# Editing a nanobody against archaeal elongation factor 1-beta

A phenylalanine on a loop is the only aromatic residue in this binding site on archaeal elongation factor 1-beta. The rest is a mix of smaller nonpolar residues and acidic ones. Here, a nanobody against that site was edited stepwise, each mutant being built on the best design so far, called the template. All interfaces were generated by a model, and the effects on binding were predicted from them, not measured.

Target sequence: MGEVVASLKLLPAEADTDLEALKKKLAETLPSEVRIYKFEEEPIAFGLKALIAHLVLPEDQTGKMEEVEEAVKKVEGVGEVEVLMVRRF

Starting nanobody: QLQLVESGGGLVQAGGSLRLSCTASGSPAVMGWFRQGPGKEREFVAVILIETGRTYYVDSVKGRFTISRDNAKNTLYLQMNSLKSEDTAVYYCAATTPSSPDEYYWGKGTRVTVSS

The predicted pose of the binder on its target:
Amino acid sequence: MGEVVASLKLLPAEADTDLEALKKKLAETLPSEVRIYKFEEEPIAFGLKALIAHLVLPEDQTGKMEEVEEAVKKVEGVGEVEVLMVRRF
Amino acid sequence: QLQLVESGGGLVQAGGSLRLSCTASGSPAVMGWFRQGPGKEREFVAVILIETGRTYYVDSVKGRFTISRDNAKNTLYLQMNSLKSEDTAVYYCAATTPSSPDEYYWGKGTRVTVSS
């Protein structure tokens, strides 16, 4: 029964996207078996920031990572999603 | 060090169009446009993330302004359509580098005047 950590970089949908509201919406939207380990904010430029979400999810469920990625893409305020890393925990 | 040179400003009637250009002397990570109207603080207009091509705009210019870049010429453009008197400002090209994303390089600005 293993877990993986997936680190996702989220570009905001708009210049004025509220990152704190986005963190809350992500926590409300993700599947119940997925935990948010940590958020980081990464400056882009000119006051714009990307949100880095570090998620913990079960290793042994085929298609779970794609399900999580698609769920994140649908959250209001998310513009683009890039998977930075997936690593066994 | 980045050097940025703007051009394309001028006098235009409301409803008209202008295209601003900005040539960069280095390899920026992010480029954009800011403007400062009479008696106002400098405000964000538009930005392009060079690696992804993703663009962001202030709400007041969405649908009217288009930011774009010619990578071969290392030149940033701002196509401004349906100009309004409130768009009157000095327009500044701005950029960051990959090594210093918190340091902004600025051009000297190009003046745009929109008359009624």
């Amino acid at each position: 029964m293993g877990e993986v950590v997936a680190s996702l970089k989220l570009l905001p949908a708009e210049a004025d996207t509220d990152l704190e509201a986005l963190k809350k919406k992500l926590a409300e939207t993700l599947p119940s078996e997925v935990r948010i380990y940590k958020f980081e904010e990464e400056p882009i430029a000119f006051g714009l920031k990307a949100l880095i979400a570090h998620l913990v999810l079960p290793e042994d469920q085929t298609g779970k990572m794609e399900e999580v990625e698609e769920a994140v893409k649908k959250v209001e305020g998310v513009g683009e999603v890039e998977v930075l890393m997936v690593r066994r925990f | 060090q980045l050097q940025l040179v703007e051009s394309g400003g001028g006098l235009v009637q409301a409803g008209g169009s202008l295209r601003l250009s900005c040539t960069a002397s280095g390899s920026p990570a992010v480029m954009g446009w800011f403007r400062q109207g009479p008696g106002k603080e400098r405000e964000f207009v538009a930005v392009i993330l060079i690696e992804t091509g993703r663009t962001y705009y202030v709400d007041s210019v969405k649908g009217r302004f288009t930011i774009s870049r010619d990578n071969a010429k290392n030149t940033l453009y701002l196509q401004m359509n349906s100009l309004k008197s409130e768009d009157t400002a000095v327009y500044y090209c701005a950029a960051t580098t990959p090594s210093s994303p918190d340091e902004y390089y600025w051009g000297k600005g190009t003046r745009v005047t929109v008359s009624s």

Numbering runs sequentially along each chain rather than following an antibody scheme.

## D102Y

The binder's D102, in its third binding loop (CDR3), grazed target P43. Tyrosine left predicted binding about the same. Its ring rested against P43, but that contact apparently added little, and the edit was dropped.

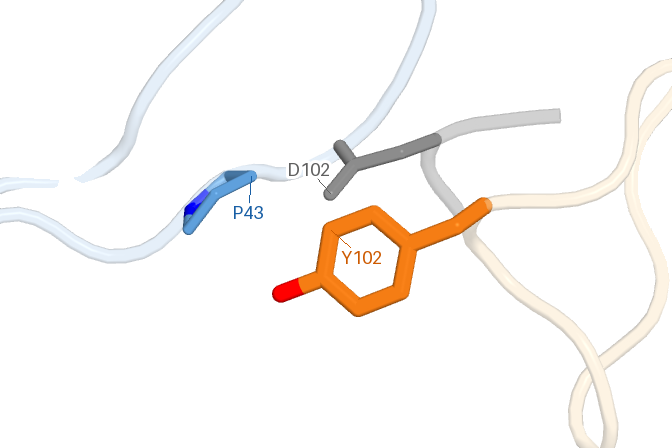
D102Y beside target P43, with the old side chain in gray, the new one in orange and target residues in blue. Dashes in these pictures mark polar contacts in a single prediction; the text counts only contacts that most of the models share.

## D102E

The next mutant lengthened the same aspartate near target P43 while keeping its charge. It came out level in the prediction. Glutamate, too, only brushed the proline.

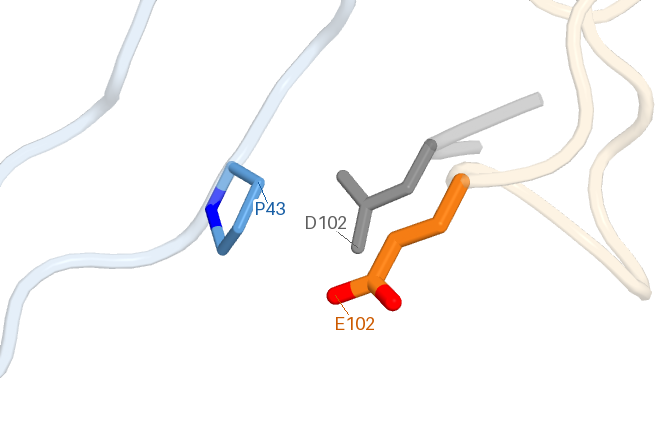
D102E beside target P43.

## A95L

At the base of CDR3, A95 made glancing contact with target F46, the loop phenylalanine. Leucine was predicted to make little difference. Despite its size, it engaged the ring no further.

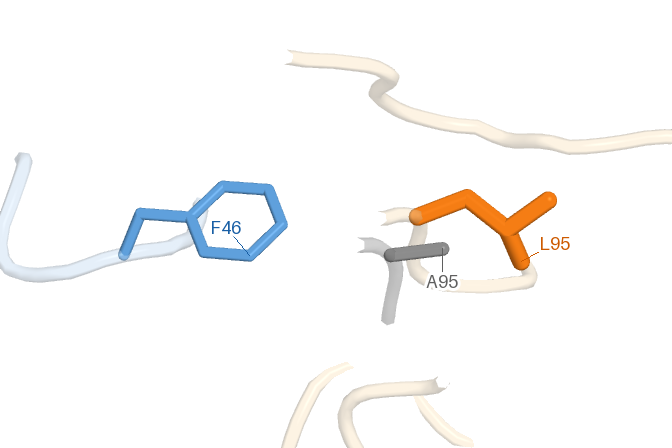
A95L with target F46.

## V30P and Y56V

V30, in CDR1, lay against target A45 and F46. Y56, at the end of CDR2, hydrogen-bonded to the target's P12 backbone and touched P12, E14, A15 and L48. The double mutant was predicted to bind far more weakly, and could not be placed reliably on the target. Valine lacks tyrosine's reach and hydroxyl, while proline constrains the backbone, so either edit could have been responsible.

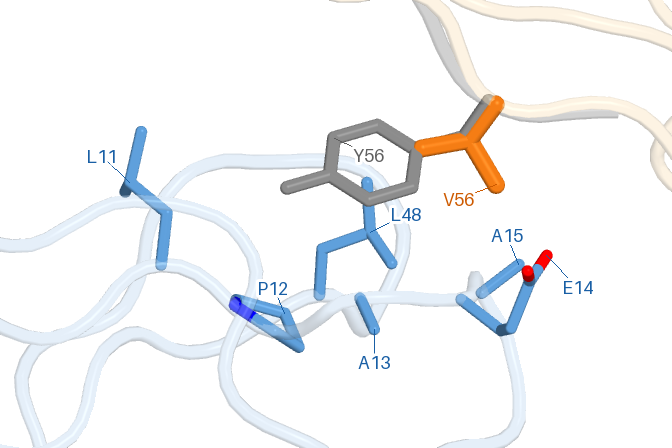
Y56V laid onto the template's pose, with target L11, P12, A13, E14, A15 and L48.

## T52V and T96V

Two threonines became valines: T52 in CDR2, which skimmed target E80, and T96 in CDR3, which leaned on target F46. The pair was predicted to boost binding and became the template.

V52 lightly touched target L11 and E80, while V96 met target A45 as well as F46. Swapping a hydroxyl for a methyl preserves shape and probably suited these nonpolar neighbors, though neither edit was tested alone.

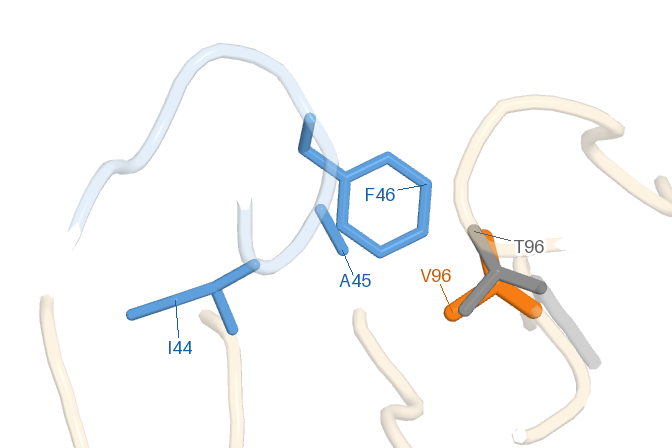
T96V with target I44, A45 and F46.

## D102Y on the new template

Tyrosine again replaced D102, which now had no consistent target contact. The prediction hardly moved. The ring only grazed target P43, suggesting a position on the fringe of the interface.

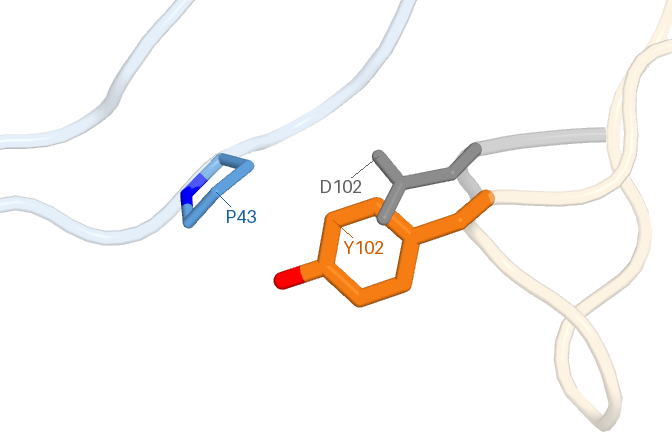
D102Y on the new template, beside target P43.

## Y56P and P101M

This mutant replaced Y56, with its hydrogen bond and packing around target P12, and CDR3's P101, which brushed target I44 and A45. It came out far behind in the prediction, with no dependable binding orientation. Losing the tyrosine was a plausible cause, although moving prolines in and out could also have reshaped the backbone.

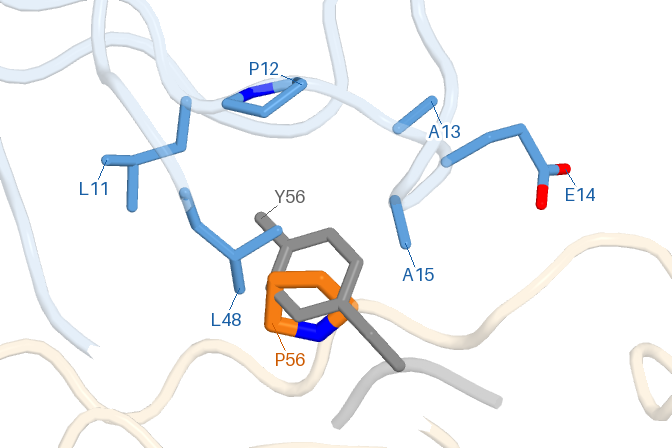
Y56P with target L11, P12, A13, E14, A15 and L48.

## R54N and A95I

In CDR2, R54 lay along target L11, G79 and E80, hydrogen-bonded to the backbone of P12 and A13, and formed a salt bridge with E80. Binder A95 just reached target F46. Together, the edits were predicted to diminish binding.

N54 kept only faint contact with target L11 and E80, and I95 gained nothing at F46. Asparagine was probably too short to replace arginine's network, but a cost from isoleucine could not be excluded.

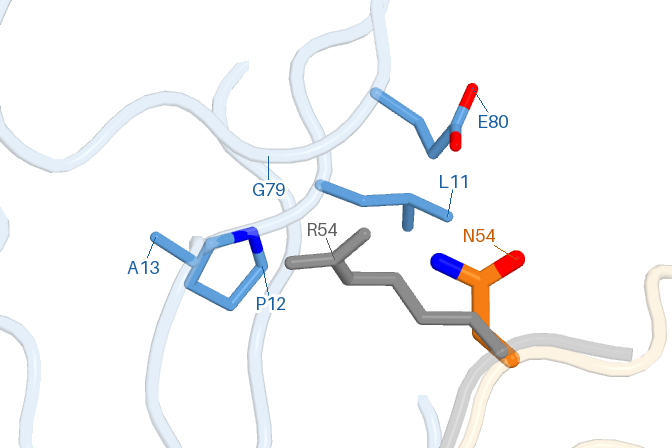
R54N with target L11, P12, A13, G79 and E80.

## Y104E

Y104, late in CDR3, pressed against target F46 and hydrogen-bonded to its backbone. The glutamate mutant was predicted to bind more tightly, and the edit joined both valines in the template.

E104 lost the hydrogen bond but still touched F46. Binder W106 now met that ring too, while binder V47 lost contact with it. Glutamate is an unusual partner for phenylalanine, so the gain may have come indirectly, from letting the tryptophan approach.

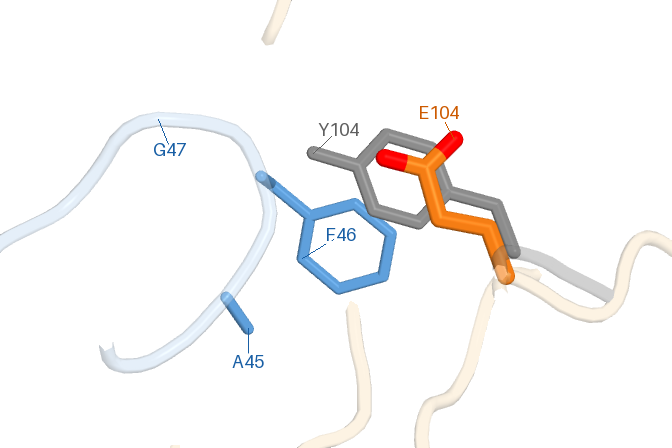
Y104E with target A45, F46 and G47.

## E51R

This edit reversed the charge of E51, a CDR2 residue without a regular target partner. Predicted binding was essentially unchanged, so the template stayed. R51 formed a salt bridge with target E82, but such pairs compete with water, which may explain the lack of benefit.

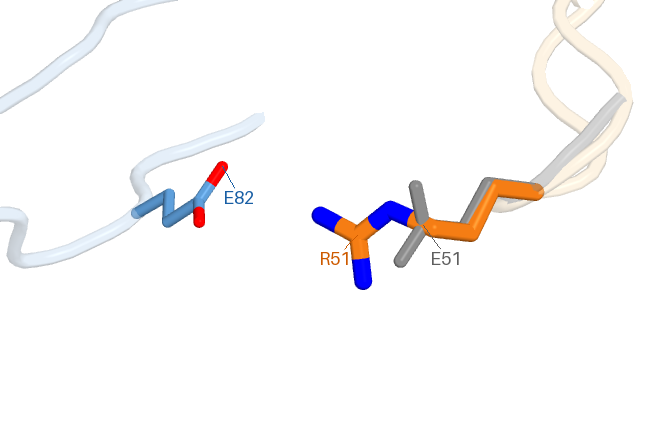
E51R with target E82.

## Y56H

Histidine put a smaller aromatic ring where Y56 had bonded to the target's P12 backbone and touched P12, E14, A15 and L48. The edit was predicted to diminish binding sharply. No trustworthy pose emerged, suggesting that aromaticity alone could not replace tyrosine's length and hydroxyl.

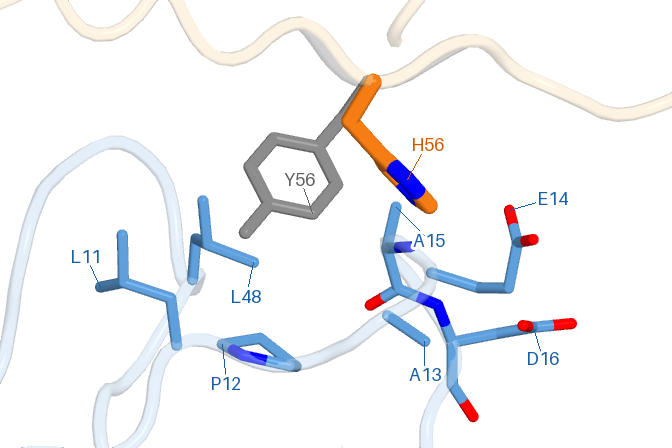
Y56H laid onto the template's pose, with target L11, P12, A13, E14, A15, D16 and L48.

## L49F

L49, in CDR2, sat against target L11. With phenylalanine there, the mutant fell far behind in the prediction. The ring reached target L11, I44 and L48, but binder R54 lost its hydrogen bond to the target's P12 backbone. The added bulk may have disturbed a more valuable interaction than any it created.

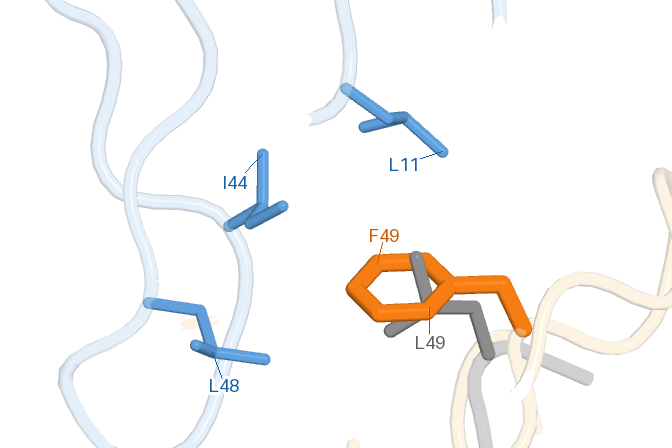
L49F with target L11, I44 and L48.

## V52I

Binder V52, in slight contact with target L11, was lengthened by one carbon. Mutant and template were predicted to bind about equally. Isoleucine made the same marginal contact, and valine stayed.

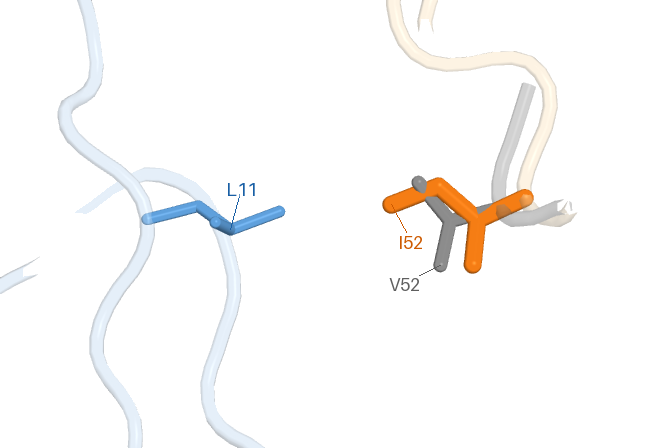
V52I with target L11.

## P28T and E51R

Neither P28 in CDR1 nor E51 in CDR2 consistently touched the target. Changing both had no clear effect on predicted binding, and neither edit was kept. T28 found no partner, while R51 again paired with target E82 without evident reward.

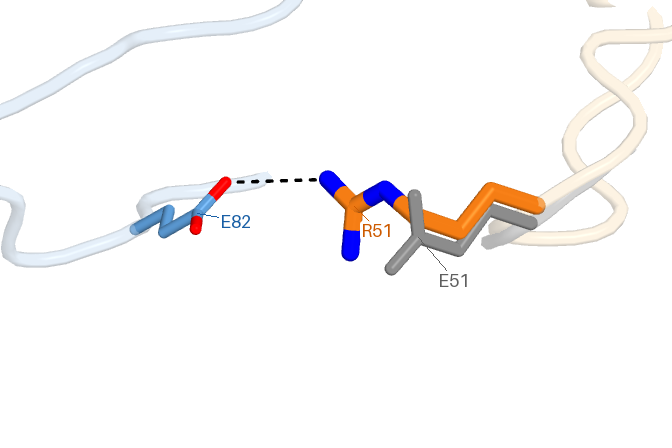
E51R in the double mutant, with target E82.

## V30F

Phenylalanine enlarged V30, which nestled against target A45 and F46. The prediction was for much weaker binding. F30 touched target I44 and A45 but no longer F46. Binder V47 regained contact with F46, while binder R54 lost its packing against target L11. The larger ring probably shifted the fit across the interface.

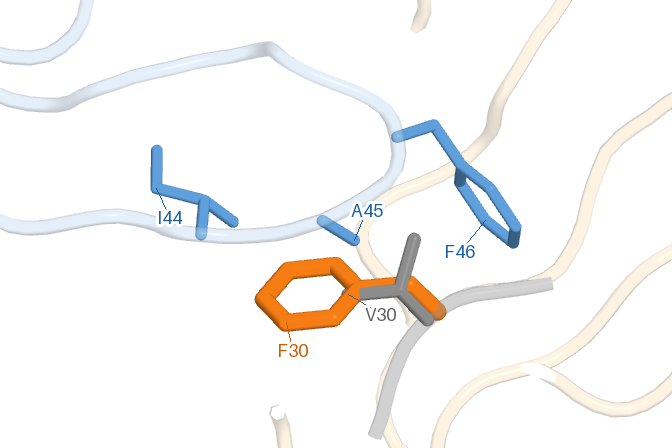
V30F with target I44, A45 and F46.

## Y56R

Arginine brought a long, positive side chain in place of Y56, which bonded to target P12 and lay against the acidic E14 and its neighbors. This mutant was predicted to bind far more weakly, and its placement was uncertain. A flexible hydrogen-bond donor apparently could not stand in for the rigid phenol.

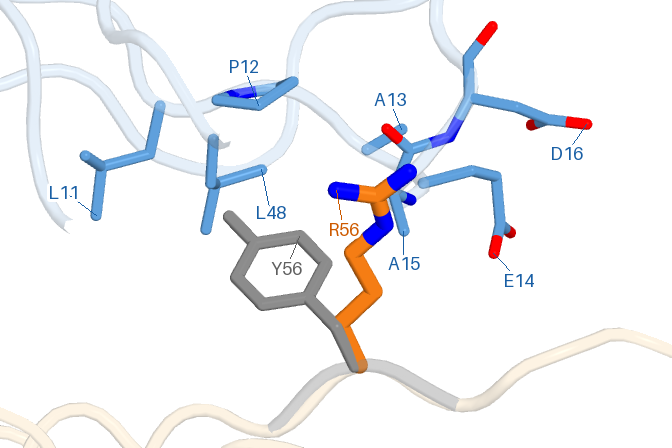
Y56R laid onto the template's pose, with target L11, P12, A13, E14, A15, D16 and L48.

## The final design: T52V, T96V and Y104E

The best design carried these three edits and came out far ahead of the starting nanobody in the prediction. Confidence in its modelled interface was moderate.

Final nanobody: QLQLVESGGGLVQAGGSLRLSCTASGSPAVMGWFRQGPGKEREFVAVILIEVGRTYYVDSVKGRFTISRDNAKNTLYLQMNSLKSEDTAVYYCAAVTPSSPDEEYWGKGTRVTVSS

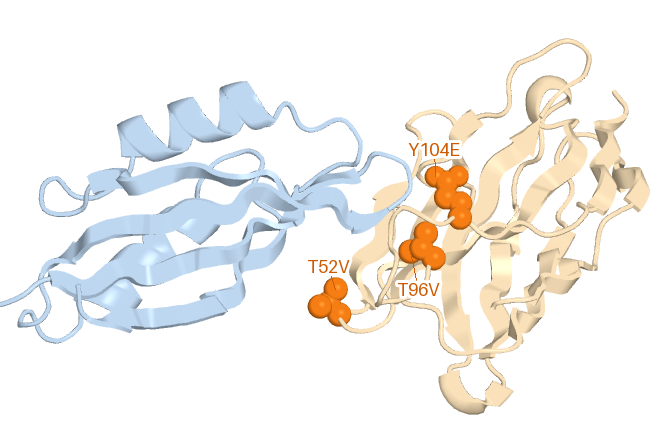
The final complex, with the target in pale blue, the binder in pale orange and the T52V, T96V and Y104E side chains as orange spheres.

## What this target wants

The predictions favored a largely nonpolar cradle for target F46, formed by binder V30, F34, A94, V96, E104 and W106. Valines at 52 and 96 were preferred to threonines as a pair, and glutamate to tyrosine at 104, perhaps because it made room for W106.

Along target L11 to A15, they favored tyrosine at binder position 56 and, less conclusively, arginine at 54, each combining packing with hydrogen bonding to the target's backbone. Every mutant lacking Y56 fell far behind.

The predictions also argued against swapping the aliphatic side chains at binder positions 30 and 49 for bulky phenylalanine. Larger residues at 95 or 102 and a salt bridge from 51 brought no gain. Preserving the fit around these two target patches appeared to matter more than adding contacts.